# Reading the interface of a minibinder for PurQ

The target is phosphoribosylformylglycinamidine synthase subunit PurQ from Chelativorans sp.: MKSAVIQLPGLNRDRDMIAALTKISGQAPVTVWQTETELPEVDLIVIPGGFSYGDYLRCGAIAARMPVMKAVAEKAAKGVLVIGVCNGFQILLEAGLLPGALMRNASLKFVCREVKLQVANANTAFTRAYAPGQIIRCPVAHHDGNFFAAPETLARIEGEGQVAFRYAEGTNPNGSINDIAGIVNGAGNVLGLMPHPENLVEAAHGGTDGRALFESVLGRAA

The starting binder has 94 residues: GEYTEENAKKVLREFLELLRKNRDKAKDPEFREYAKRYYKRLIAKYLAGEDEEQEFFKKNPYLTYFVDQKVESVLDMLAEHPEEVLEFLERLLQ

Modelled complex:
């Protein structure tokens, strides 16, 4: 599987994402810097997450306007698989590649802990290696992870199976509406999620619950 | 201190100044270790309140790992794209 990882200073979890993709696919991703206007031919584009220098400082809005994001949008329109994690999810929302918005956490506090997720739809390109309704553990680290969508948009997201993951067992850390933790676009080729599956792909991480997300994508490309 | 926009800007402003002064040392192992300690001190000072730096991070091992990886990543990028990194971080303060 050929993959690209988008690099810019606000996406400082790129090292973990590169390691996860290399380990699971056996092929290191190509890194693509923020000012690049073209992407190589790849099966998957990843916009990694990161603890930005302050979520209040709107890293995602600045990043969504970088030249590389136009190239990402063009590839996504052609059906290339795209994942945005944490700040990467914010970037996808700001760039209009996913519906909804991320707001400040309802508690107005930064959260850094393990949550539980339910696989709300196991029939996506990103979830097919999970069992339907499977509960997984996954870490979060954010201040602006509170997902929101207007009522009509929310009804579409819910009614069309676009919710890939929900926070489970009372662990919603941020106030996201309907416990939504991750969504796909209407075409099913763009995923955004707040938790960090790249930090749960090997035993040294304390668990492997994030691994099946990458295996789902790998099976698609193969 | 507490996690607010003003306090986050203080952390970024001081960290950005460190990077500007030491941009040629982005690959230097001694500087990289110093930068990680420096950044964690800023977090403890401005965002975590009055707890001692070492005690705060002992209680939060995932946060320690996350913060260290953030500094490593930014320094890797600084080594390859110094002007663009500094400009991007400056825009976050605006």
């Amino acid at each position: 599987m050929k993959s690209a990882v988008i690099q810019l200073p606000g996406l400082n979890r790129d090292r973990d994402m590169i390691a996860a993709l290399t380990k699971i696919s056996g092929q290191a991703p190509v890194t693509v810097w923020q000012t690049e206007t073209e992407l190589p031919e790849v099966d998957l584009i990843v916009i990694p997450g990161g603890f930005s220098y302050g979520d209040y400082l709107r890293c995602g809005a600045i990043a969504a306007r970088m030249p590389v994001m136009k190239a990402v949008a063009e590839k996504a329109a052609k059906g290339v698989l795209v994942i945005g994690v944490c700040n990467g999810f914010q970037i996808l929302l700001e760039a209009g590649l996913l519906p909804g918005a991320l707001m400040r956490n309802a508690s107005l506090k930064f959260v850094c802990r393990e949550v539980k997720l339910q696989v709300a739809n196991a029939n996506t390109a990103f979830t097919r290696a999970y069992a339907p309704g499977q509960i997984i553990r996954c870490p979060v680290a954010h201040h602006d992870g509170n997902f929101f969508a207007a009522p009509e948009t929310l009804a579409r997201i819910e009614g069309e199976g676009q919710v890939a993951f929900r926070y489970a067992e009372g662990t919603n850390p941020n106030g996201s509406i309907n416990d939504i933790a991750g969504i796909v676009n209407g075409a099913g080729n763009v995923l955004g999620l707040m938790p960090h599956p790249e930090n749960l792909v090997e035993a040294a991480h304390g668990g492997t619950d994030g691994r099946a997300l990458f295996e789902s994508v790998l099976g698609r490309a193969a | 201190g507490e996690y607010t926009e003003e306090n986050a800007k203080k952390v970024l402003r001081e960290f950005l100044e460190l990077l500007r002064k030491n941009r040629d040392k982005a690959k230097d192992p001694e500087f990289r270790e110093y930068a990680k300690r420096y950044y964690k001190r800023l977090i403890a000072k401005y965002l975590a309140g009055e707890d001692e730096e070492q005690e705060f991070f002992k209680k939060n091992p995932y946060l320690t790992y996350f913060v260290d990886q953030k500094v490593e990543s930014v320094l890797d990028m600084l080594a390859e794209h110094p002007e663009e990194v500094l400009e991007f971080l400056e825009r976050l303060l605006q």

The site on the target includes a polar stretch from Asn12 to Asp16, a largely nonpolar patch around Pro9, Trp33 and Ile62, and a surface bearing Phe51, Phe110 and Cys112. The binder meets it mainly through helices 4 and 5. All structures and binding effects here are computed, and none is an experimental finding.

## 1. H81V and V85L

What happens when the binder takes H81V in a loop and V85L in helix 5?

Prediction: The pair is expected to reduce affinity sharply. Both original residues rest against target Trp33, and Val85 also meets target Pro9. The candidate cannot be placed reliably, so the starting design remains the current lead.

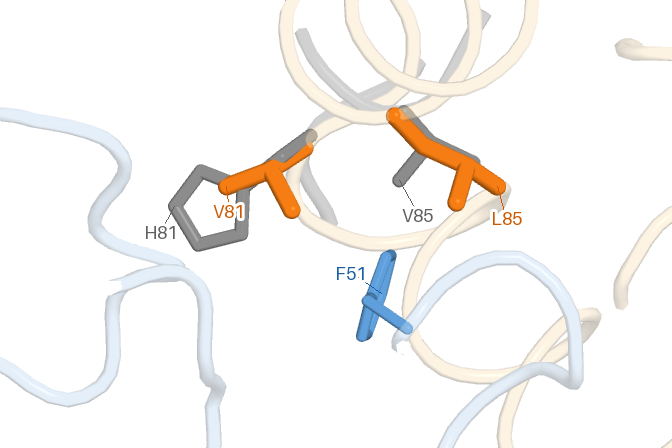
H81V and V85L with target Phe51, the old binder overlaid on the new pose, with old side chains gray, new ones orange and the target blue. Dashes in these pictures mark polar contacts in a single prediction; some don't hold up in repeat predictions, and the text doesn't count them.

## 2. E84D and L89Y

How does helix 5 respond to E84D with L89Y?

Prediction: Predicted binding is improved, and both replacements carry forward. The shorter Asp84 keeps glutamate's hydrogen bond and packing with target Trp33. Binder Leu89 only grazes target Pro9, and Tyr89 finds no lasting partner. Elsewhere, binder Tyr62 gains a hydrogen bond to target Glu114, but the contacts offer no clear explanation.

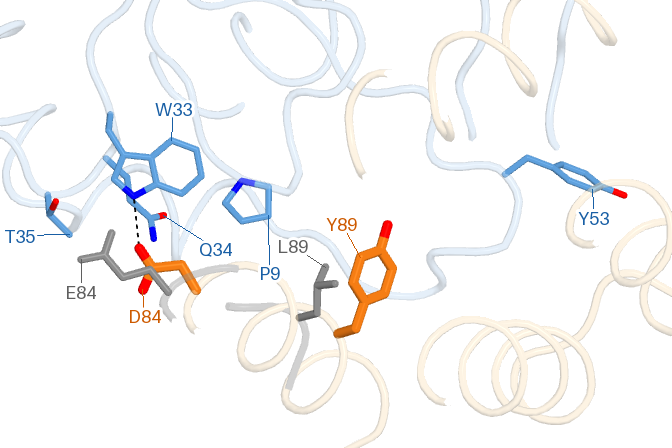
E84D and L89Y with target Pro9, Trp33 and Tyr53.

## 3. Q69Y and D84I

What follows from Q69Y in helix 4 and D84I in helix 5?

Prediction: The calculation strongly disfavors this candidate. In the current lead, Gln69 hydrogen-bonds to target Arg15, and Asp84 to target Trp33. Isoleucine's side chain cannot form such a bond and tyrosine is much bulkier than glutamine, but without a dependable pose either explanation is conjecture.

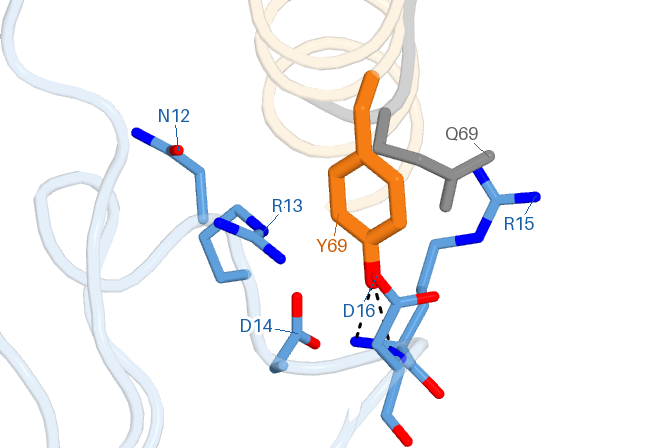
Q69Y beside target Asn12 through Asp16.

## 4. Y65H and F66Y

What if helix 4 changes neighboring rings through Y65H and F66Y?

Prediction: Predicted binding is reduced. Binder Tyr65 hydrogen-bonds to target Asp16, which His65 hardly reaches. At binder position 66, tyrosine retains phenylalanine's packing on target Arg13, Phe51, Cys112 and Ala141 but loses Asn199. Either change could be responsible.

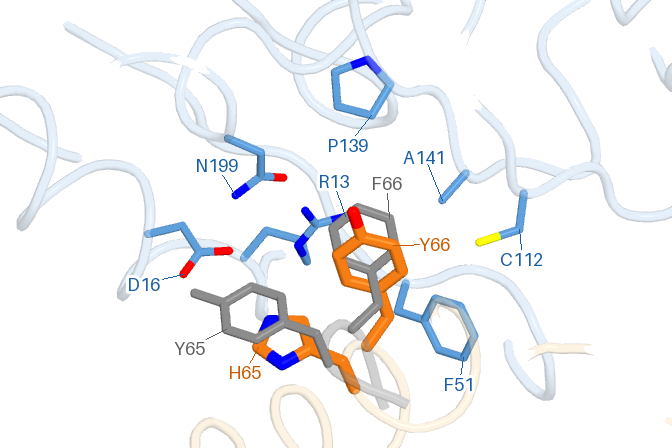
Y65H and F66Y among target Arg13, Asp16, Phe51 and Asn199.

## 5. N60L

Does N60L, in the loop before helix 4, make a difference?

Prediction: Expected affinity is essentially unchanged, and the current lead stays. Binder Asn60 has no stable partner, whereas Leu60 touches target Cys112. Binder Leu63 loses that same cysteine, so one contact may simply substitute for another.

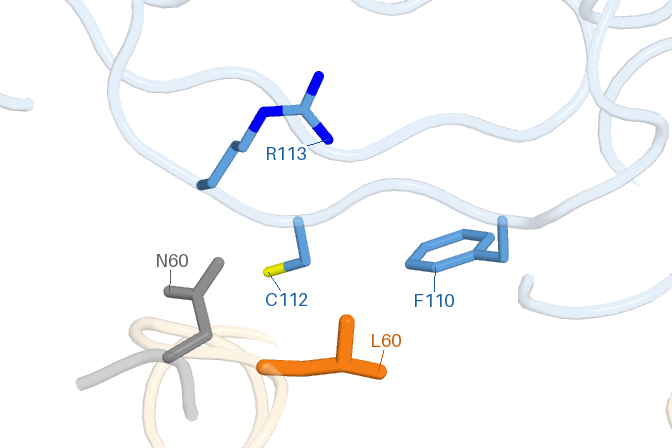
N60L near target Phe110, Cys112 and Arg113.

## 6. Y62E and K70S

How do Y62E and K70S fare together in helix 4?

Prediction: They are expected to reduce affinity. Binder Tyr62 bonds to target Glu114 and lies against Pro139, while Glu62 merely brushes target Cys112. Binder Ser70 hydrogen-bonds to target Asn12 but gives up lysine's contact with target Phe51 and salt bridge to Asp55. This candidate cannot separate the two effects.

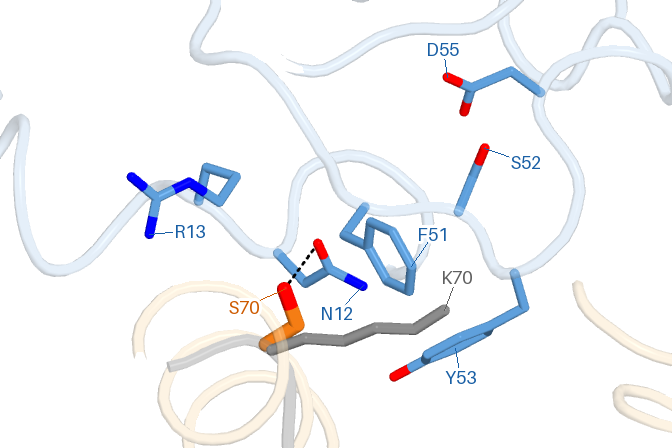
K70S with target Asn12, Phe51 and Asp55.

## 7. Y65K

What does a positive charge do when Y65K puts it on helix 4?

Prediction: Predicted binding is about the same, so Tyr65 stays. Its hydrogen bond and packing with target Asp16 give way to a salt bridge, suggesting that either way of engaging this carboxylate serves.

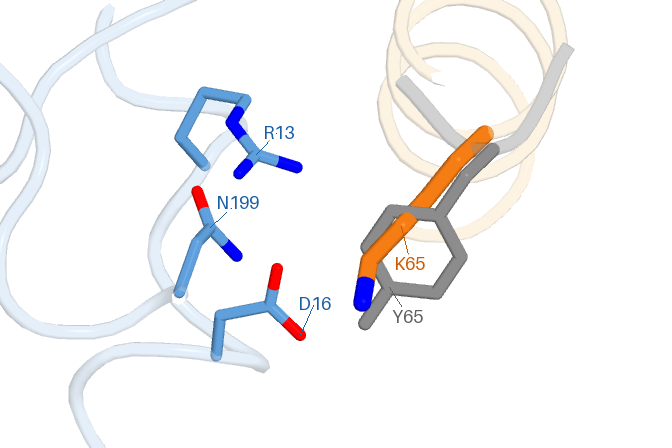
Y65K with target Arg13, Asp16 and Asn199.

## 8. F88W

What comes of enlarging a ring on helix 5 with F88W?

Prediction: The replacement is slightly favored by the calculation and joins the current lead. Binder Phe88 covers target Pro9, Gly10 and Cys59, and Trp88 extends to target Leu8, Ile62 and Ala63 as well. The broader indole probably fills this nonpolar patch more completely.

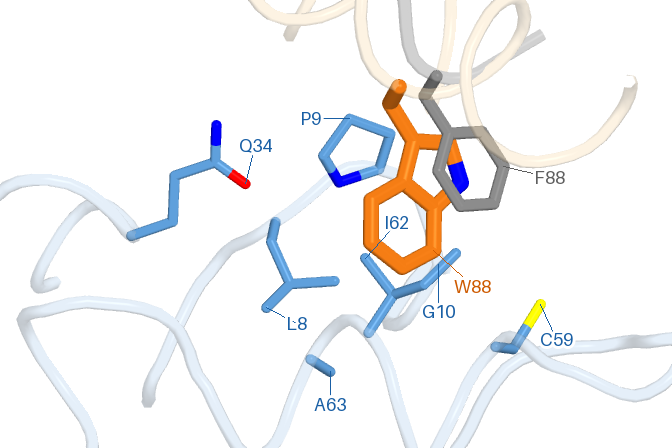
F88W against target Leu8, Pro9, Cys59, Ile62 and Ala63.

## 9. K70V and M77I

How does helix 4 take the branched side chains of K70V and M77I?

Prediction: The calculation disfavors them. Binder Val70 keeps lysine's packing but loses its bond to the target Phe51 backbone and its salt bridge to Asp55. Binder Met77 spans target Gln7, Leu8 and Trp33, while Ile77 reaches only Trp33. Lost polar bonds and shorter reach may both contribute.

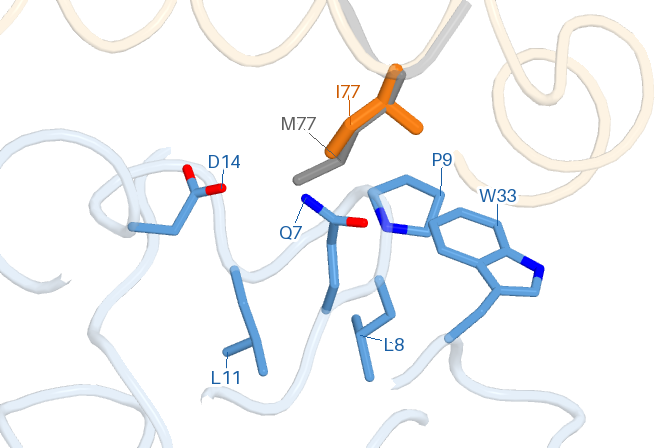
M77I with target Gln7, Leu8, Pro9 and Trp33.

## 10. E72L

What if E72L removes a charge from helix 4?

Prediction: Modelled affinity hardly moves, and the current lead stands. Binder Glu72 and Leu72 both lie against target Arg15. The glutamate forms no salt bridge here, which may explain why its charge is dispensable.

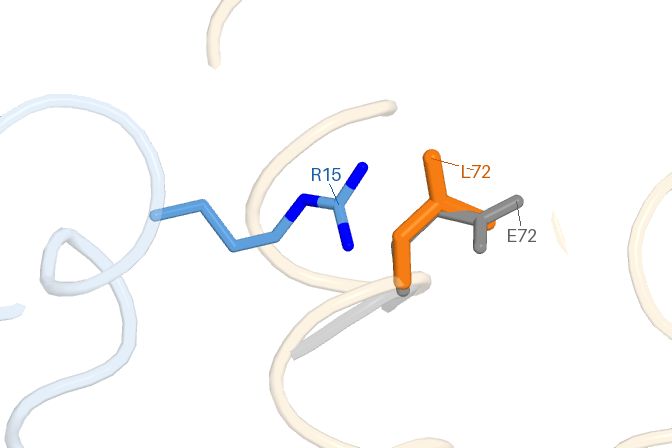
E72L beside target Arg15.

## 11. Y62R and D84V

Where do Y62R in helix 4 and D84V in helix 5 take the design?

Prediction: Predicted binding is reduced. Binder Arg62 preserves tyrosine's contact with target Pro139 and adds Cys112. Binder Val84 only skims target Trp33, losing aspartate's hydrogen bond. That loss is a plausible cause, although binder His81 picks up a bond to the same tryptophan and neither replacement is tested alone.

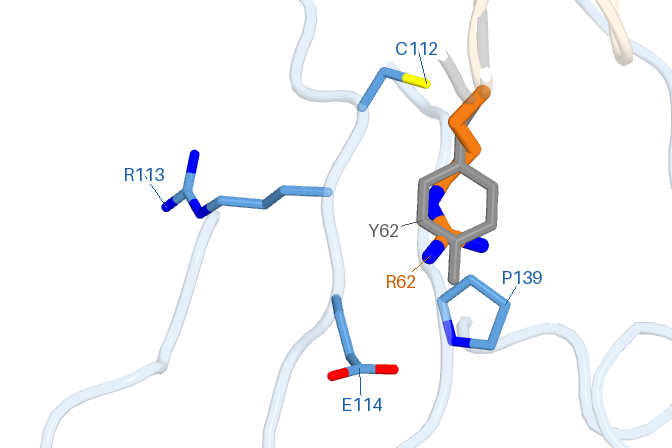
Y62R with target Cys112, Glu114 and Pro139.

## 12. W88F and L92E

What results from combining W88F and L92E in helix 5?

Prediction: The calculation finds little difference, and neither is kept. Binder Phe88 retains only target Pro9 and Gly10 from tryptophan's patch. Binder Glu92 trades leucine's contact with target Cys59 for packing on Leu57 and a backbone hydrogen bond to Tyr56, while approaching the like-charged target Asp55. Gains and losses may cancel.

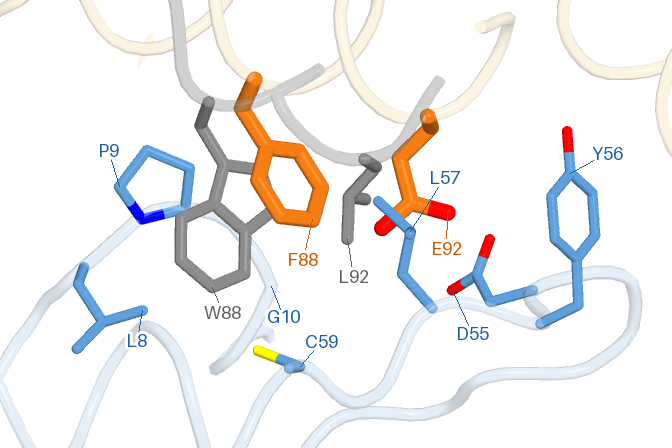
W88F and L92E with target Pro9, Asp55, Tyr56, Leu57 and Cys59.

## 13. K70S and E72L

How does K70S behave alongside E72L in helix 4?

Prediction: The pair is expected to enhance affinity slightly, and both enter the current lead. Binder Ser70 exchanges lysine's links to target Phe51 and Asp55 for hydrogen bonds to Asn12 and Arg13. Binder Leu72, like glutamate, rests on target Arg15. Since E72L alone is neutral, the small hydroxyl's fit to this polar loop probably supplies the gain, at least here. Candidate 6 shows that it does not ensure one in other company.

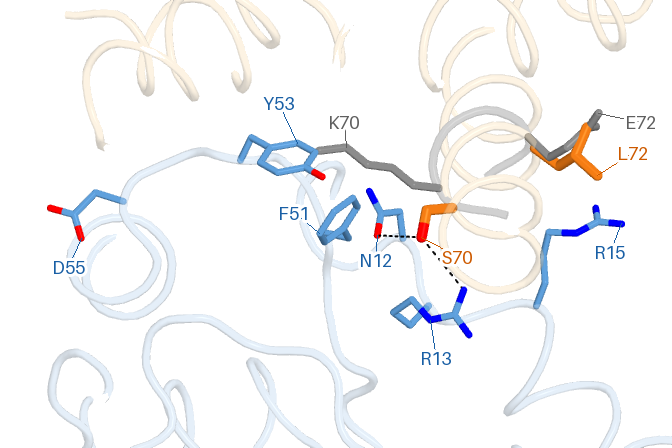
K70S and E72L with target Asn12, Arg13, Arg15 and Asp55.

## 14. L63E

What is the effect of L63E early in helix 4?

Prediction: It is slightly disfavored by the calculation. Binder Leu63 sits against target Phe110 and Cys112. Glutamate keeps the cysteine and bonds to target Tyr53 but leaves the phenylalanine, suggesting that this surface prefers a nonpolar partner.

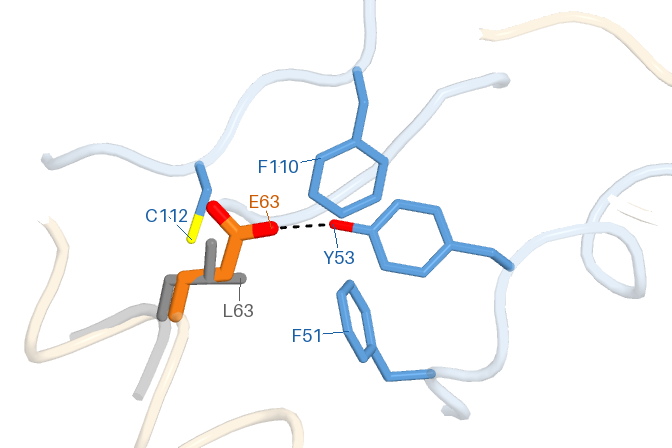
L63E with target Tyr53, Phe110 and Cys112.

## 15. D84E

What happens when D84E lengthens an acid on helix 5?

Prediction: Predicted binding is greatly reduced. Binder Asp84 bonds to and packs against target Trp33, while the Glu84 candidate has no trustworthy pose. Glutamate makes those same contacts in the starting design, so the penalty seems to depend on the surrounding sequence in a way the contacts do not explain.

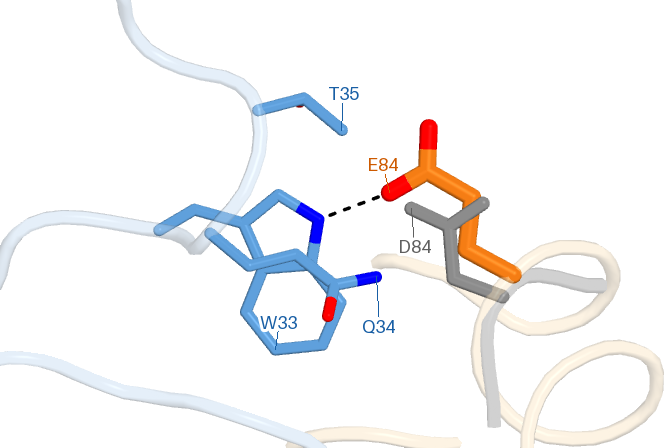
D84E with target Trp33, Gln34 and Thr35.

## The resulting design

Candidate 13 is the best overall, carrying K70S, E72L, E84D, F88W and L89Y, and its predicted binding is greatly improved over the start.

Its sequence is: GEYTEENAKKVLREFLELLRKNRDKAKDPEFREYAKRYYKRLIAKYLAGEDEEQEFFKKNPYLTYFVDQSVLSVLDMLAEHPEDVLEWYERLLQ

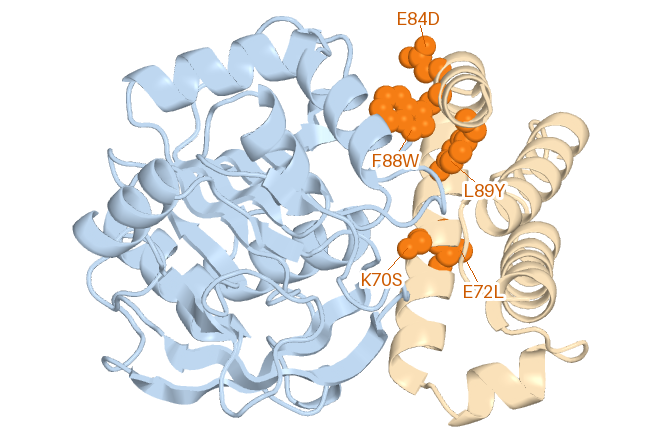
The final complex, with the target pale blue, the binder pale orange and side chains that differ from the start as orange spheres.

## What this target wants from a binder

Along the target's Asn12 to Asp16 stretch, the predictions favor polar partners, supplied by binder Tyr65, Gln69, Ser70, Ser73 and Asp76. Lysine also serves at position 65, and position 72 accepts glutamate or leucine. Beside them, binder Tyr62, Leu63 and Phe66 provide aromatic and nonpolar cover for target Pro139, Phe110 and Phe51.

Over target Pro9 and Ile62, the calculation modestly prefers a broad tryptophan at binder position 88. Around target Trp33 and Pro9, it favors keeping binder Met77, His81, Val85 and the short acid Asp84. This region calls for the most caution, because branched nonpolar replacements at 77, 81, 84 and 85 all appear in disfavored pairs, and glutamate at 84 is strongly disfavored in the final sequence. The predictions also lean against an acid at 63 and, on the evidence of paired replacements only, a charge at 62 or a bulky ring at 69.